# Fitting a nanobody to a helical patch on a deaminase

This site on a deaminase from a Marinimicrobia bacterium poses a mixed chemical problem. Its helices present leucines and a tyrosine alongside lysine, glutamate and asparagine, so a binder has to cover greasy surface without stranding polar groups away from water.

Target sequence: MTEKRNRVSWSEYFMNIAREVATRSTCDRKSVGAVIVRGKTILSTGYNGSIKGVEHCDDVGHEMENDHCVRTIHAEANAIVQAAKHGIRIEESEIYVTASPCYNCFKMIANSGINKIYFGEFYRDENVIELAKLLDIGLTDLSK

Starting nanobody (VHH): EVQLVESGGGLVQAGGSLRLSCVASGISLEGHALAWYRQPPGNERDWVATIYFDKTKYADSVKGRFTVSRDNAKNTLYLQMNSLEPEDTATYYCWDMDAKIWGQGTLVTVSS

Predicted structure:
């Protein structure tokens, strides 16, 4: 036996949890999950979905703008809102997202005081990358 | 129609100063991340400076000489360029990172 038990890294661990969170998504076009973490403690989670009390995209179809469904709330935003709803401080924390945050979600993450973003697919928005550099917000690609 | 229009370029001697303006119409610049880029003759467009609310960042080549600012009431982005060098000769463009719109550019020529 030349191999030890293979423990996932903490970043893989939290990204895998974010992927499991994504399985609850109410958007059939793309399932996204987000997990907010400080240290090794999960502070909040969120998945993309309809506003509470409004029909799901699966029931009424998508309303699209710039290749985004605007009828649903993004996973990142839902995780932040859930933390606010429960009075959980998320300043100086990290967020794990199974997708790459769009520009508007990135700004919301930045203004919430989250200072590290781990994302799980190729990041196509150069403006997010440049703004992260301006704001000293870490971006870490965990896509394979 | 949404437009960004730069002005204030021109011919200036080395050591001189210019102030560039970028005026937006059809959108508000408030809350947007904004940048200046420049394209020297025969070269690619290079980043110069970025502003987002009270945070600014500059390319090393212009740090200490150039100042980016904004006036939300006038819907205008500015670039104050001091201690100009011949290497600063370029067409200067403003860029709205939120709206993903370039201006038409204003030419700055610095003679030695």
């Amino acid at each position: 036996m030349t191999e030890k038990r293979n423990r996932v890294s903490w970043s893989e661990y939290f990204m895998n949890i974010a992927r499991e969170v994504a399985t609850r998504s109410t958007c059939d076009r793309k399932s996204v999950g987000a997990v907010i973490v400080r240290g090794k403690t999960i502070l909040s989670t969120g998945y993309n979905g309809s506003i509470k009390g409004v029909e799901h995209c699966d029931d009424v179809g998508h309303e699209m703008e710039n290749d985004h469904c605007v009828r649903t709330i993004h996973a990142e935003a839902n995780a932040i809102v859930q933390a606010a709803k429960h009075g959980i401080r998320i300043e100086e924390s990290e967020i794990y997202v199974t997708a790459s945050p769009c520009y508007n979600c990135f700004k919301m993450i930045a203004n919430s005081g989250i200072n590290k973003i781990y994302f799980g697919e190729f990041y196509r928005d150069e403006n997010v990358i440049e703004l992260a550099k301006l704001l000293d917000i870490g971006l870490t690609d965990l896509s394979k | 129609e949404v437009q960004l229009v730069e002005s204030g370029g021109g011919l200036v001697q080395a050591g001189g100063s210019l102030r560039l303006s970028c005026v937006a119409s059809g959108i508000s610049l408030e809350g947007h991340a904004l940048a200046w880029y420049r394209q020297p003759p025969g070269n690619e467009r290079d980043w110069v400076a970025t502003i987002y609310f009270d945070k600014t960042k500059y390319a090393d080549s212009v740090k200490g000489r150039f100042t980016v600012s904004r006036d939300n009431a006038k819907n205008t982005l500015y670039l104050q360029m001091n201690s100009l060098e011949p290497e600063d000769t370029a067409t200067y463009y403003c860029w709205d990172m939120d709206a993903k719109i370039w201006g038409q550019g204003t030419l700055v020529t610095v003679s030695s």

All structures and effects on binding here come from a computer model's assessment of the interface, not from measurement. Numbering runs sequentially along each chain, not by an antibody scheme.

Initially, the binder's Ala33 in CDR1 rests on target Leu131. In CDR2, Tyr52 lies against target Lys107, Leu131 and Leu135, and Lys55 against Leu134 and Leu135. In CDR3, Met97 meets target Asn127, and Asp98 engages Tyr103 and Lys107. Each variant is built on the best design so far, called the working design.

## 1. D98F+K100S

With D98F+K100S in CDR3, predicted binding is greatly reduced. Binder Asp98 normally hydrogen-bonds to and packs against target Tyr103 while forming a salt bridge with Lys107, whereas binder Lys100 only grazes Asn127. Phenylalanine can make neither polar interaction, a likely cause, but the variant has no reliable pose to inspect.

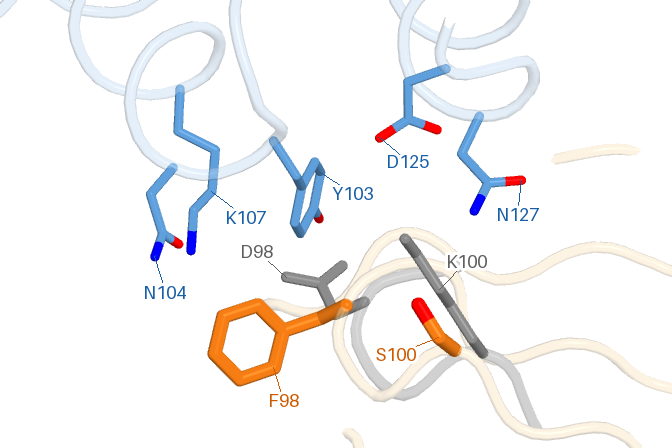
D98F+K100S near target Tyr103, Lys107 and Asn127, with old side chains gray, new ones orange and target residues blue. The close-ups each come from a single predicted structure, whose polar contacts are dashed; some don't hold up in repeat predictions, and the text doesn't count them.

## 2. K57R+M97L

Predicted affinity increases with K57R+M97L. In CDR2, Lys57 hardly reaches the target, but arginine hydrogen-bonds to the backbone of target Lys133 and Leu134 and lies along Leu134, Leu135 and Asp136. Its guanidinium plausibly suits the free carbonyls at a helix end. In CDR3, Leu97 trades methionine's Asn127 contacts for packing against target Tyr103, Glu130 and Leu131.

Elsewhere, binder Trp47 and Thr50 replace Lys55 on target Leu134, and binder Tyr52 leaves Leu131 while gaining a hydrogen bond to the Lys107 backbone. Neither mutation can be credited alone, and both enter the working design.

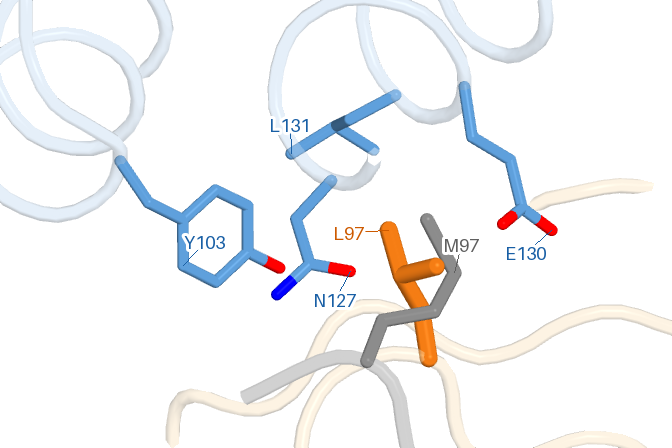
M97L beside target Tyr103, Asn127, Glu130 and Leu131.

## 3. D98T

D98T alone sharply reduces predicted binding. No dependable complex emerges once the binder's aspartate, the partner of target Tyr103 and Lys107, is gone. Threonine can hydrogen-bond but carries no charge, which suggests that being small and polar is not enough here.

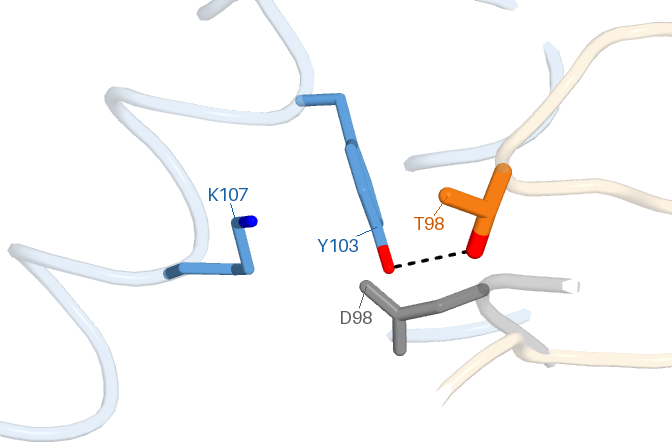
D98T with target Tyr103 and Lys107.

## 4. R57S+K100Q

For R57S+K100Q, predicted affinity decreases steeply, and the binder's placement becomes uncertain. Serine is probably too short to reproduce Arg57's bonds to the backbone of target Lys133 and Leu134. Binder Lys100 hydrogen-bonds to target Asn127 in the working design, so its replacement may contribute too.

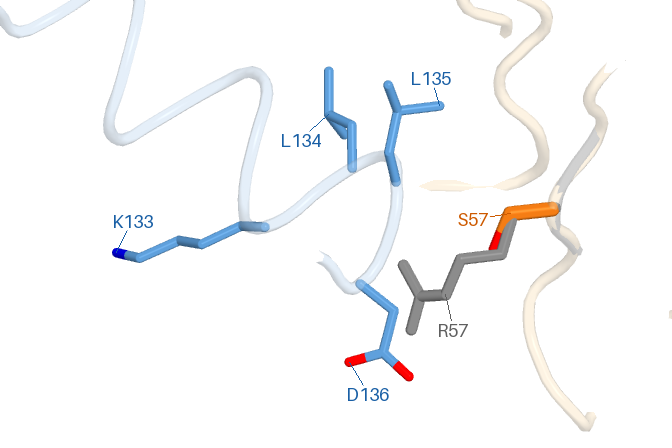
R57S, overlaid on the working design's pose, near target Lys133 through Asp136.

## 5. T50M

Predicted binding is reduced by T50M in CDR2. Threonine sits against target Leu134, while methionine contacts Glu130 in a shifted pose. Binder Trp47 loses Leu134, and binder Tyr52 gives up its packing and hydrogen bond with Lys107. New contacts from Tyr52 to target Leu131 and from Arg57 to target Lys133 apparently do not compensate. The longer side chain may not fit the original arrangement.

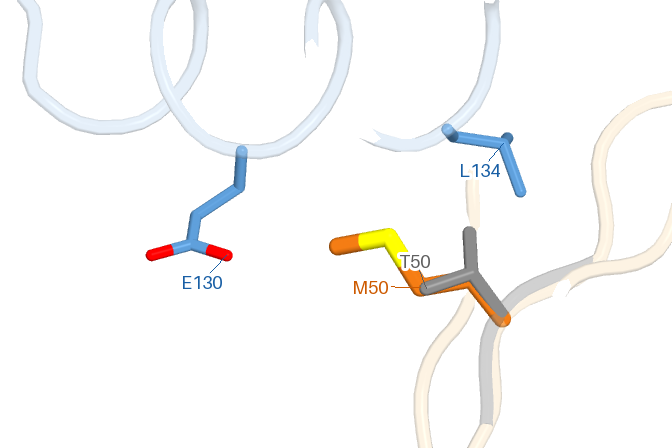
T50M with target Glu130 and Leu134, the old binder overlaid on the new pose.

## 6. F53E+R57S+K100E

Combining F53E+R57S+K100E brings a large decrease in predicted affinity. The replaced binder residues supply packing against target Asn111 (Phe53), backbone bonds at the helix end (Arg57) and a hydrogen bond to Asn127 (Lys100). The added negative charge may also be unwelcome near target Glu130 and Asp136, though without a trustworthy pose this is conjecture.

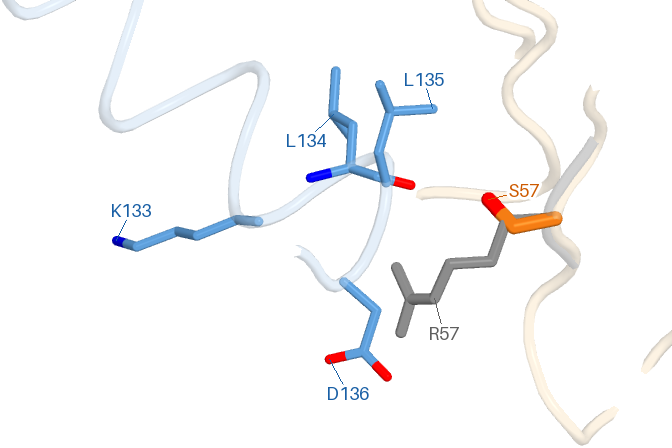
R57S, superposed on the working design's pose, beside target Lys133, Leu134, Leu135 and Asp136.

## 7. Y52N+W95H+L97R

Y52N+W95H+L97R leaves predicted binding far weaker, with no clear docking arrangement. In the working design, Tyr52 covers target Lys107, Ala110, Asn111 and Leu135, Trp95 hydrogen-bonds to Glu130, and Leu97 touches Tyr103, Glu130 and Leu131. All three replacements are more polar, so they probably cover the target's leucines poorly.

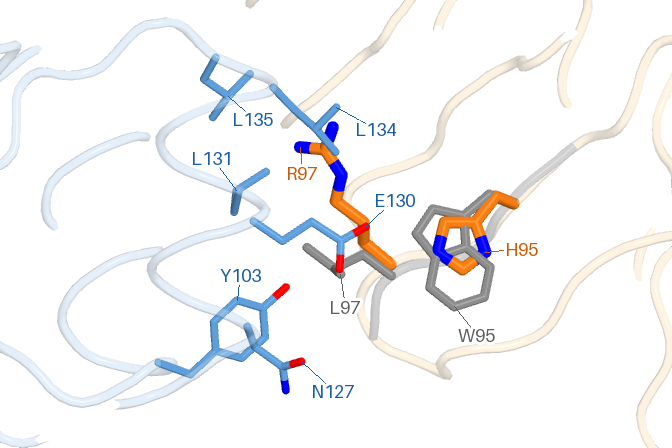
W95H+L97R, overlaid on the working design's pose, near target Tyr103, Glu130 and Leu131.

## 8. T50N+F53L+D98G

Predicted affinity decreases greatly with T50N+F53L+D98G, and the new contacts cannot be assigned. Glycine removes the binder carboxylate that pairs with target Lys107, which variant 3 suggests could be sufficient. Changes to Thr50, against target Leu134, and Phe53, against target Asn111, may add to the loss.

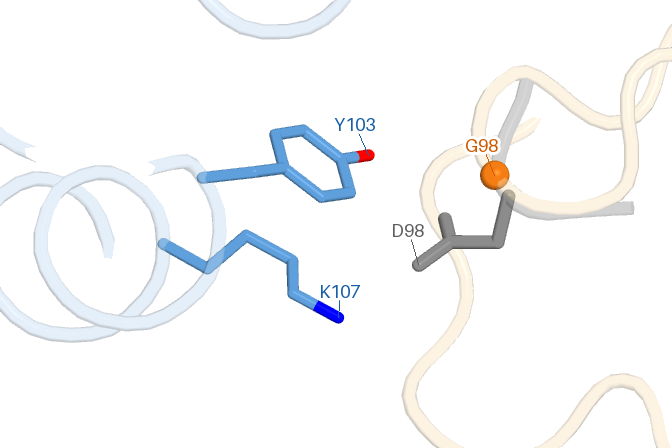
D98G, placed on the working design's pose, with target Tyr103 and Lys107.

## 9. Y52L

Predicted binding is improved by Y52L in CDR2. Leucine keeps the packing against target Lys107 and Leu135 but drops tyrosine's contacts with Ala110 and Asn111 and its bond to the Lys107 backbone. The backbone of binder Gly31 now hydrogen-bonds to Lys107 and binder Thr50 reaches Leu135, while Trp95 loses its bond to target Glu130.

A smaller hydrophobic side chain may let neighboring binder residues settle closer, even as it touches less itself. Leu52 joins the working design.

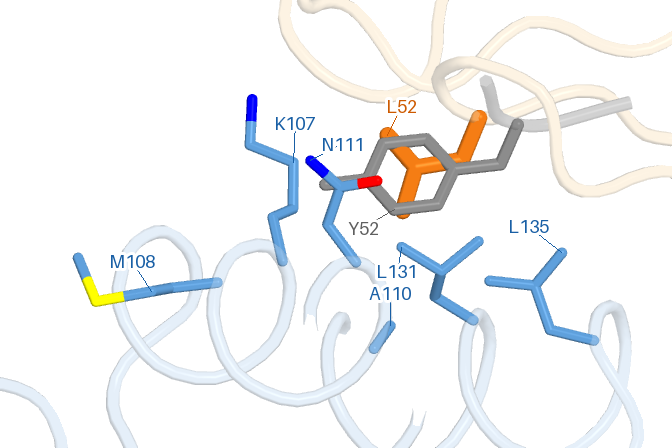
Y52L among target Lys107, Ala110, Asn111 and Leu135.

## 10. G31R+L52G

G31R+L52G strongly reduces predicted binding and yields no convincing pose. Glycine at binder position 52 has no side chain to lay against target Lys107 and Leu135. Meanwhile, arginine puts bulk and positive charge where the CDR1 backbone meets Lys107, possibly repelling it.

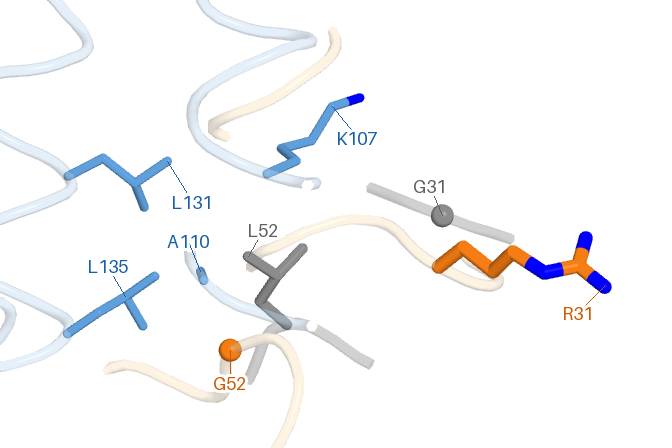
G31R+L52G near target Lys107, Ala110, Leu131 and Leu135.

## 11. A33S+L52F+D98G

A large decrease in predicted affinity follows A33S+L52F+D98G. The binder gains a hydroxyl where Ala33 touches target Leu131, gains a ring where Leu52 meets Lys107 and Leu135, and loses the Asp98 salt bridge. Earlier variants make the aspartate the leading suspect, but the complex is too uncertain to confirm it.

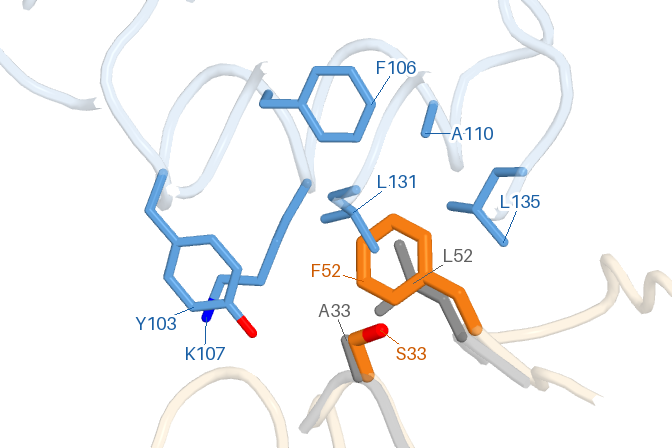
A33S+L52F with target Tyr103, Lys107, Leu131 and Leu135.

## 12. F53Y+R57E+K100T

With F53Y+R57E+K100T, predicted binding is much reduced and no settled pose appears. Unlike Arg57, glutamate cannot donate hydrogen bonds to the target's backbone carbonyls, and it may be repelled by target Asp136. The binder's contacts from Phe53 to Asn111 and from Lys100 to Asn127 are also at stake, so the cause is not isolated.

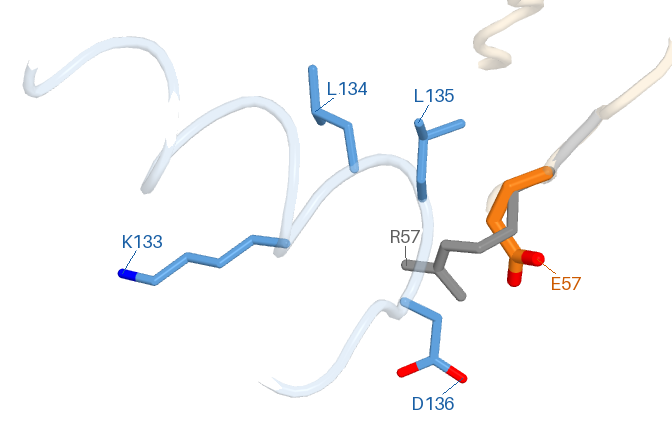
R57E, overlaid on the working design's pose, beside target Lys133 through Asp136.

## 13. T50I+R57N+L97M

T50I+R57N+L97M increases predicted affinity. Binder Ile50 touches target Leu134 and Leu135 as threonine does, keeping the branched shape with a more hydrophobic surface. Asn57 retains a hydrogen bond to the Leu134 backbone but sheds arginine's other contacts. Met97, the starting residue again, lies against target Glu130 and Leu131 without leucine's Tyr103 contact. Binder Phe53 gains Lys107, and Lys55 leaves Leu135.

The contacts alone do not explain the gain, although a better match between isoleucine and the leucines is plausible. All three mutations are carried forward.

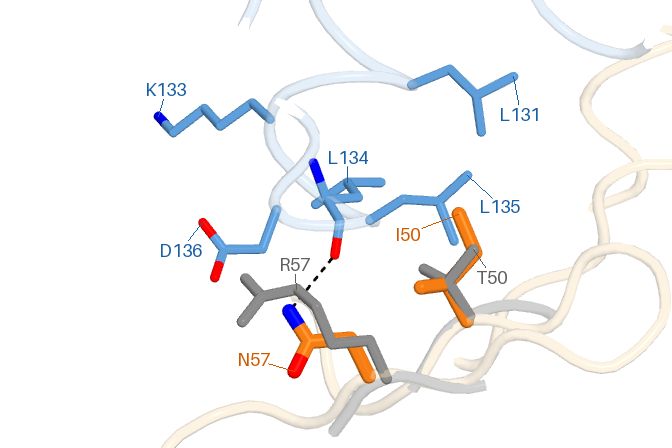
T50I+R57N near target Leu131, Leu134, Leu135 and Asp136.

## 14. L52I+F53R

Predicted binding is severely reduced by L52I+F53R, leaving the binder without a credible placement. Both original CDR2 residues rest on target Lys107, with Leu52 also reaching Leu135 and Phe53 reaching Asn111. Arginine may repel that lysine, and isoleucine's branching near the backbone may fit poorly. Either could be responsible.

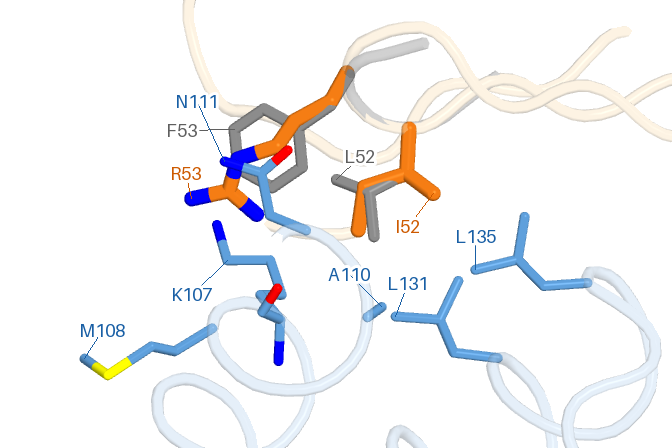
L52I+F53R, superposed on the working design's pose, with target Lys107, Asn111 and Leu135.

## 15. G31N+L52Y+F53E

For G31N+L52Y+F53E, predicted affinity decreases sharply. The pose moves, and neither Asn31 nor Glu53 of the binder holds a consistent contact. Tyr52 lies on target Leu131 and Leu135, so all three positions have let go of Lys107, a likely reason for the loss. Evidently, placing an acid near a lysine does not guarantee a salt bridge.

Binder Ala33, Trp47 and Ile50 also lose leucine contacts, while Trp47, Lys55 and Met97 pick up target Glu130, Leu134 and Tyr103, respectively.

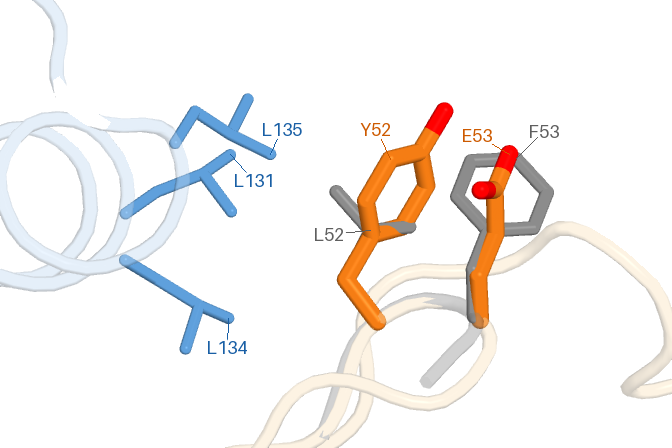
L52Y+F53E near target Leu131, Leu134 and Leu135, the old binder overlaid on the new pose.

## 16. D98M

D98M reduces predicted binding. Methionine still packs against target Tyr103, and the backbone of binder Ala33 gains a hydrogen bond to that tyrosine, but aspartate's own hydrogen bond and its salt bridge with Lys107 disappear. Packing seems to replace only part of what the carboxylate provides, and the working design keeps Asp98.

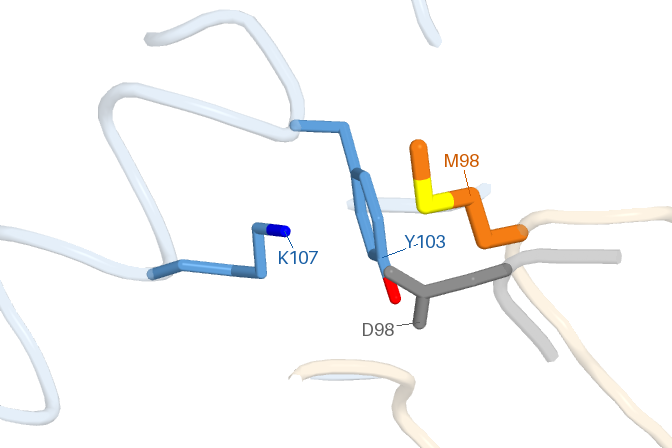
D98M beside target Tyr103 and Lys107.

## What this target wants from a binder

The best design is variant 13, which differs from the start by T50I+Y52L+K57N. Its predicted binding is greatly improved over the start, and its interface is modelled with confidence.

Final sequence: EVQLVESGGGLVQAGGSLRLSCVASGISLEGHALAWYRQPPGNERDWVAIILFDKTNYADSVKGRFTVSRDNAKNTLYLQMNSLEPEDTATYYCWDMDAKIWGQGTLVTVSS

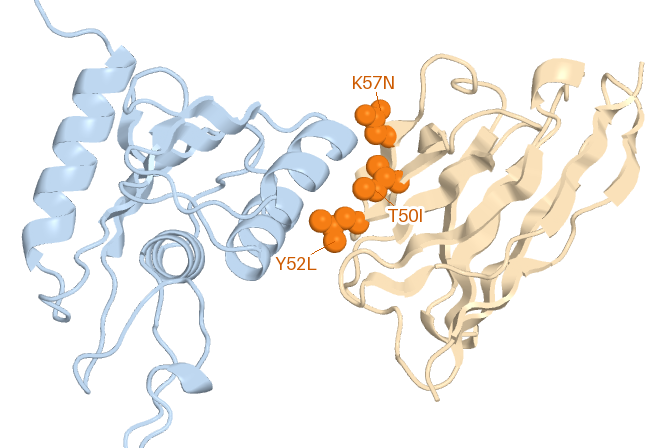
The final complex, with the target pale blue, the binder pale orange and side chains that differ from the start as orange spheres.

The predictions favor moderately sized hydrophobic side chains over the target's Leu131, Leu134 and Leu135. Binder Ile50 and Leu52 provide this cover, alongside the small Ala33, framework Trp47 and methionine or leucine at 97. Of the retained mutations, only Y52L shows its benefit in isolation.

They also favor surrounding target Lys107, with binder Asp98 pairing with its charge and bonding to Tyr103, the Gly31 backbone making a hydrogen bond, and Leu52 and Phe53 packing against it. At the rim, binder Lys55 rests on target Ala110 and Ile137, and position 57 suits a donor that reaches the Leu134 backbone, either arginine or asparagine.

The clearest things to avoid are replacing Asp98 and putting methionine at 50. On the weaker evidence of combined mutations, the predictions also disfavor charge at 53, larger residues at 31, glycine or asparagine at 52, and serine or glutamate at 57.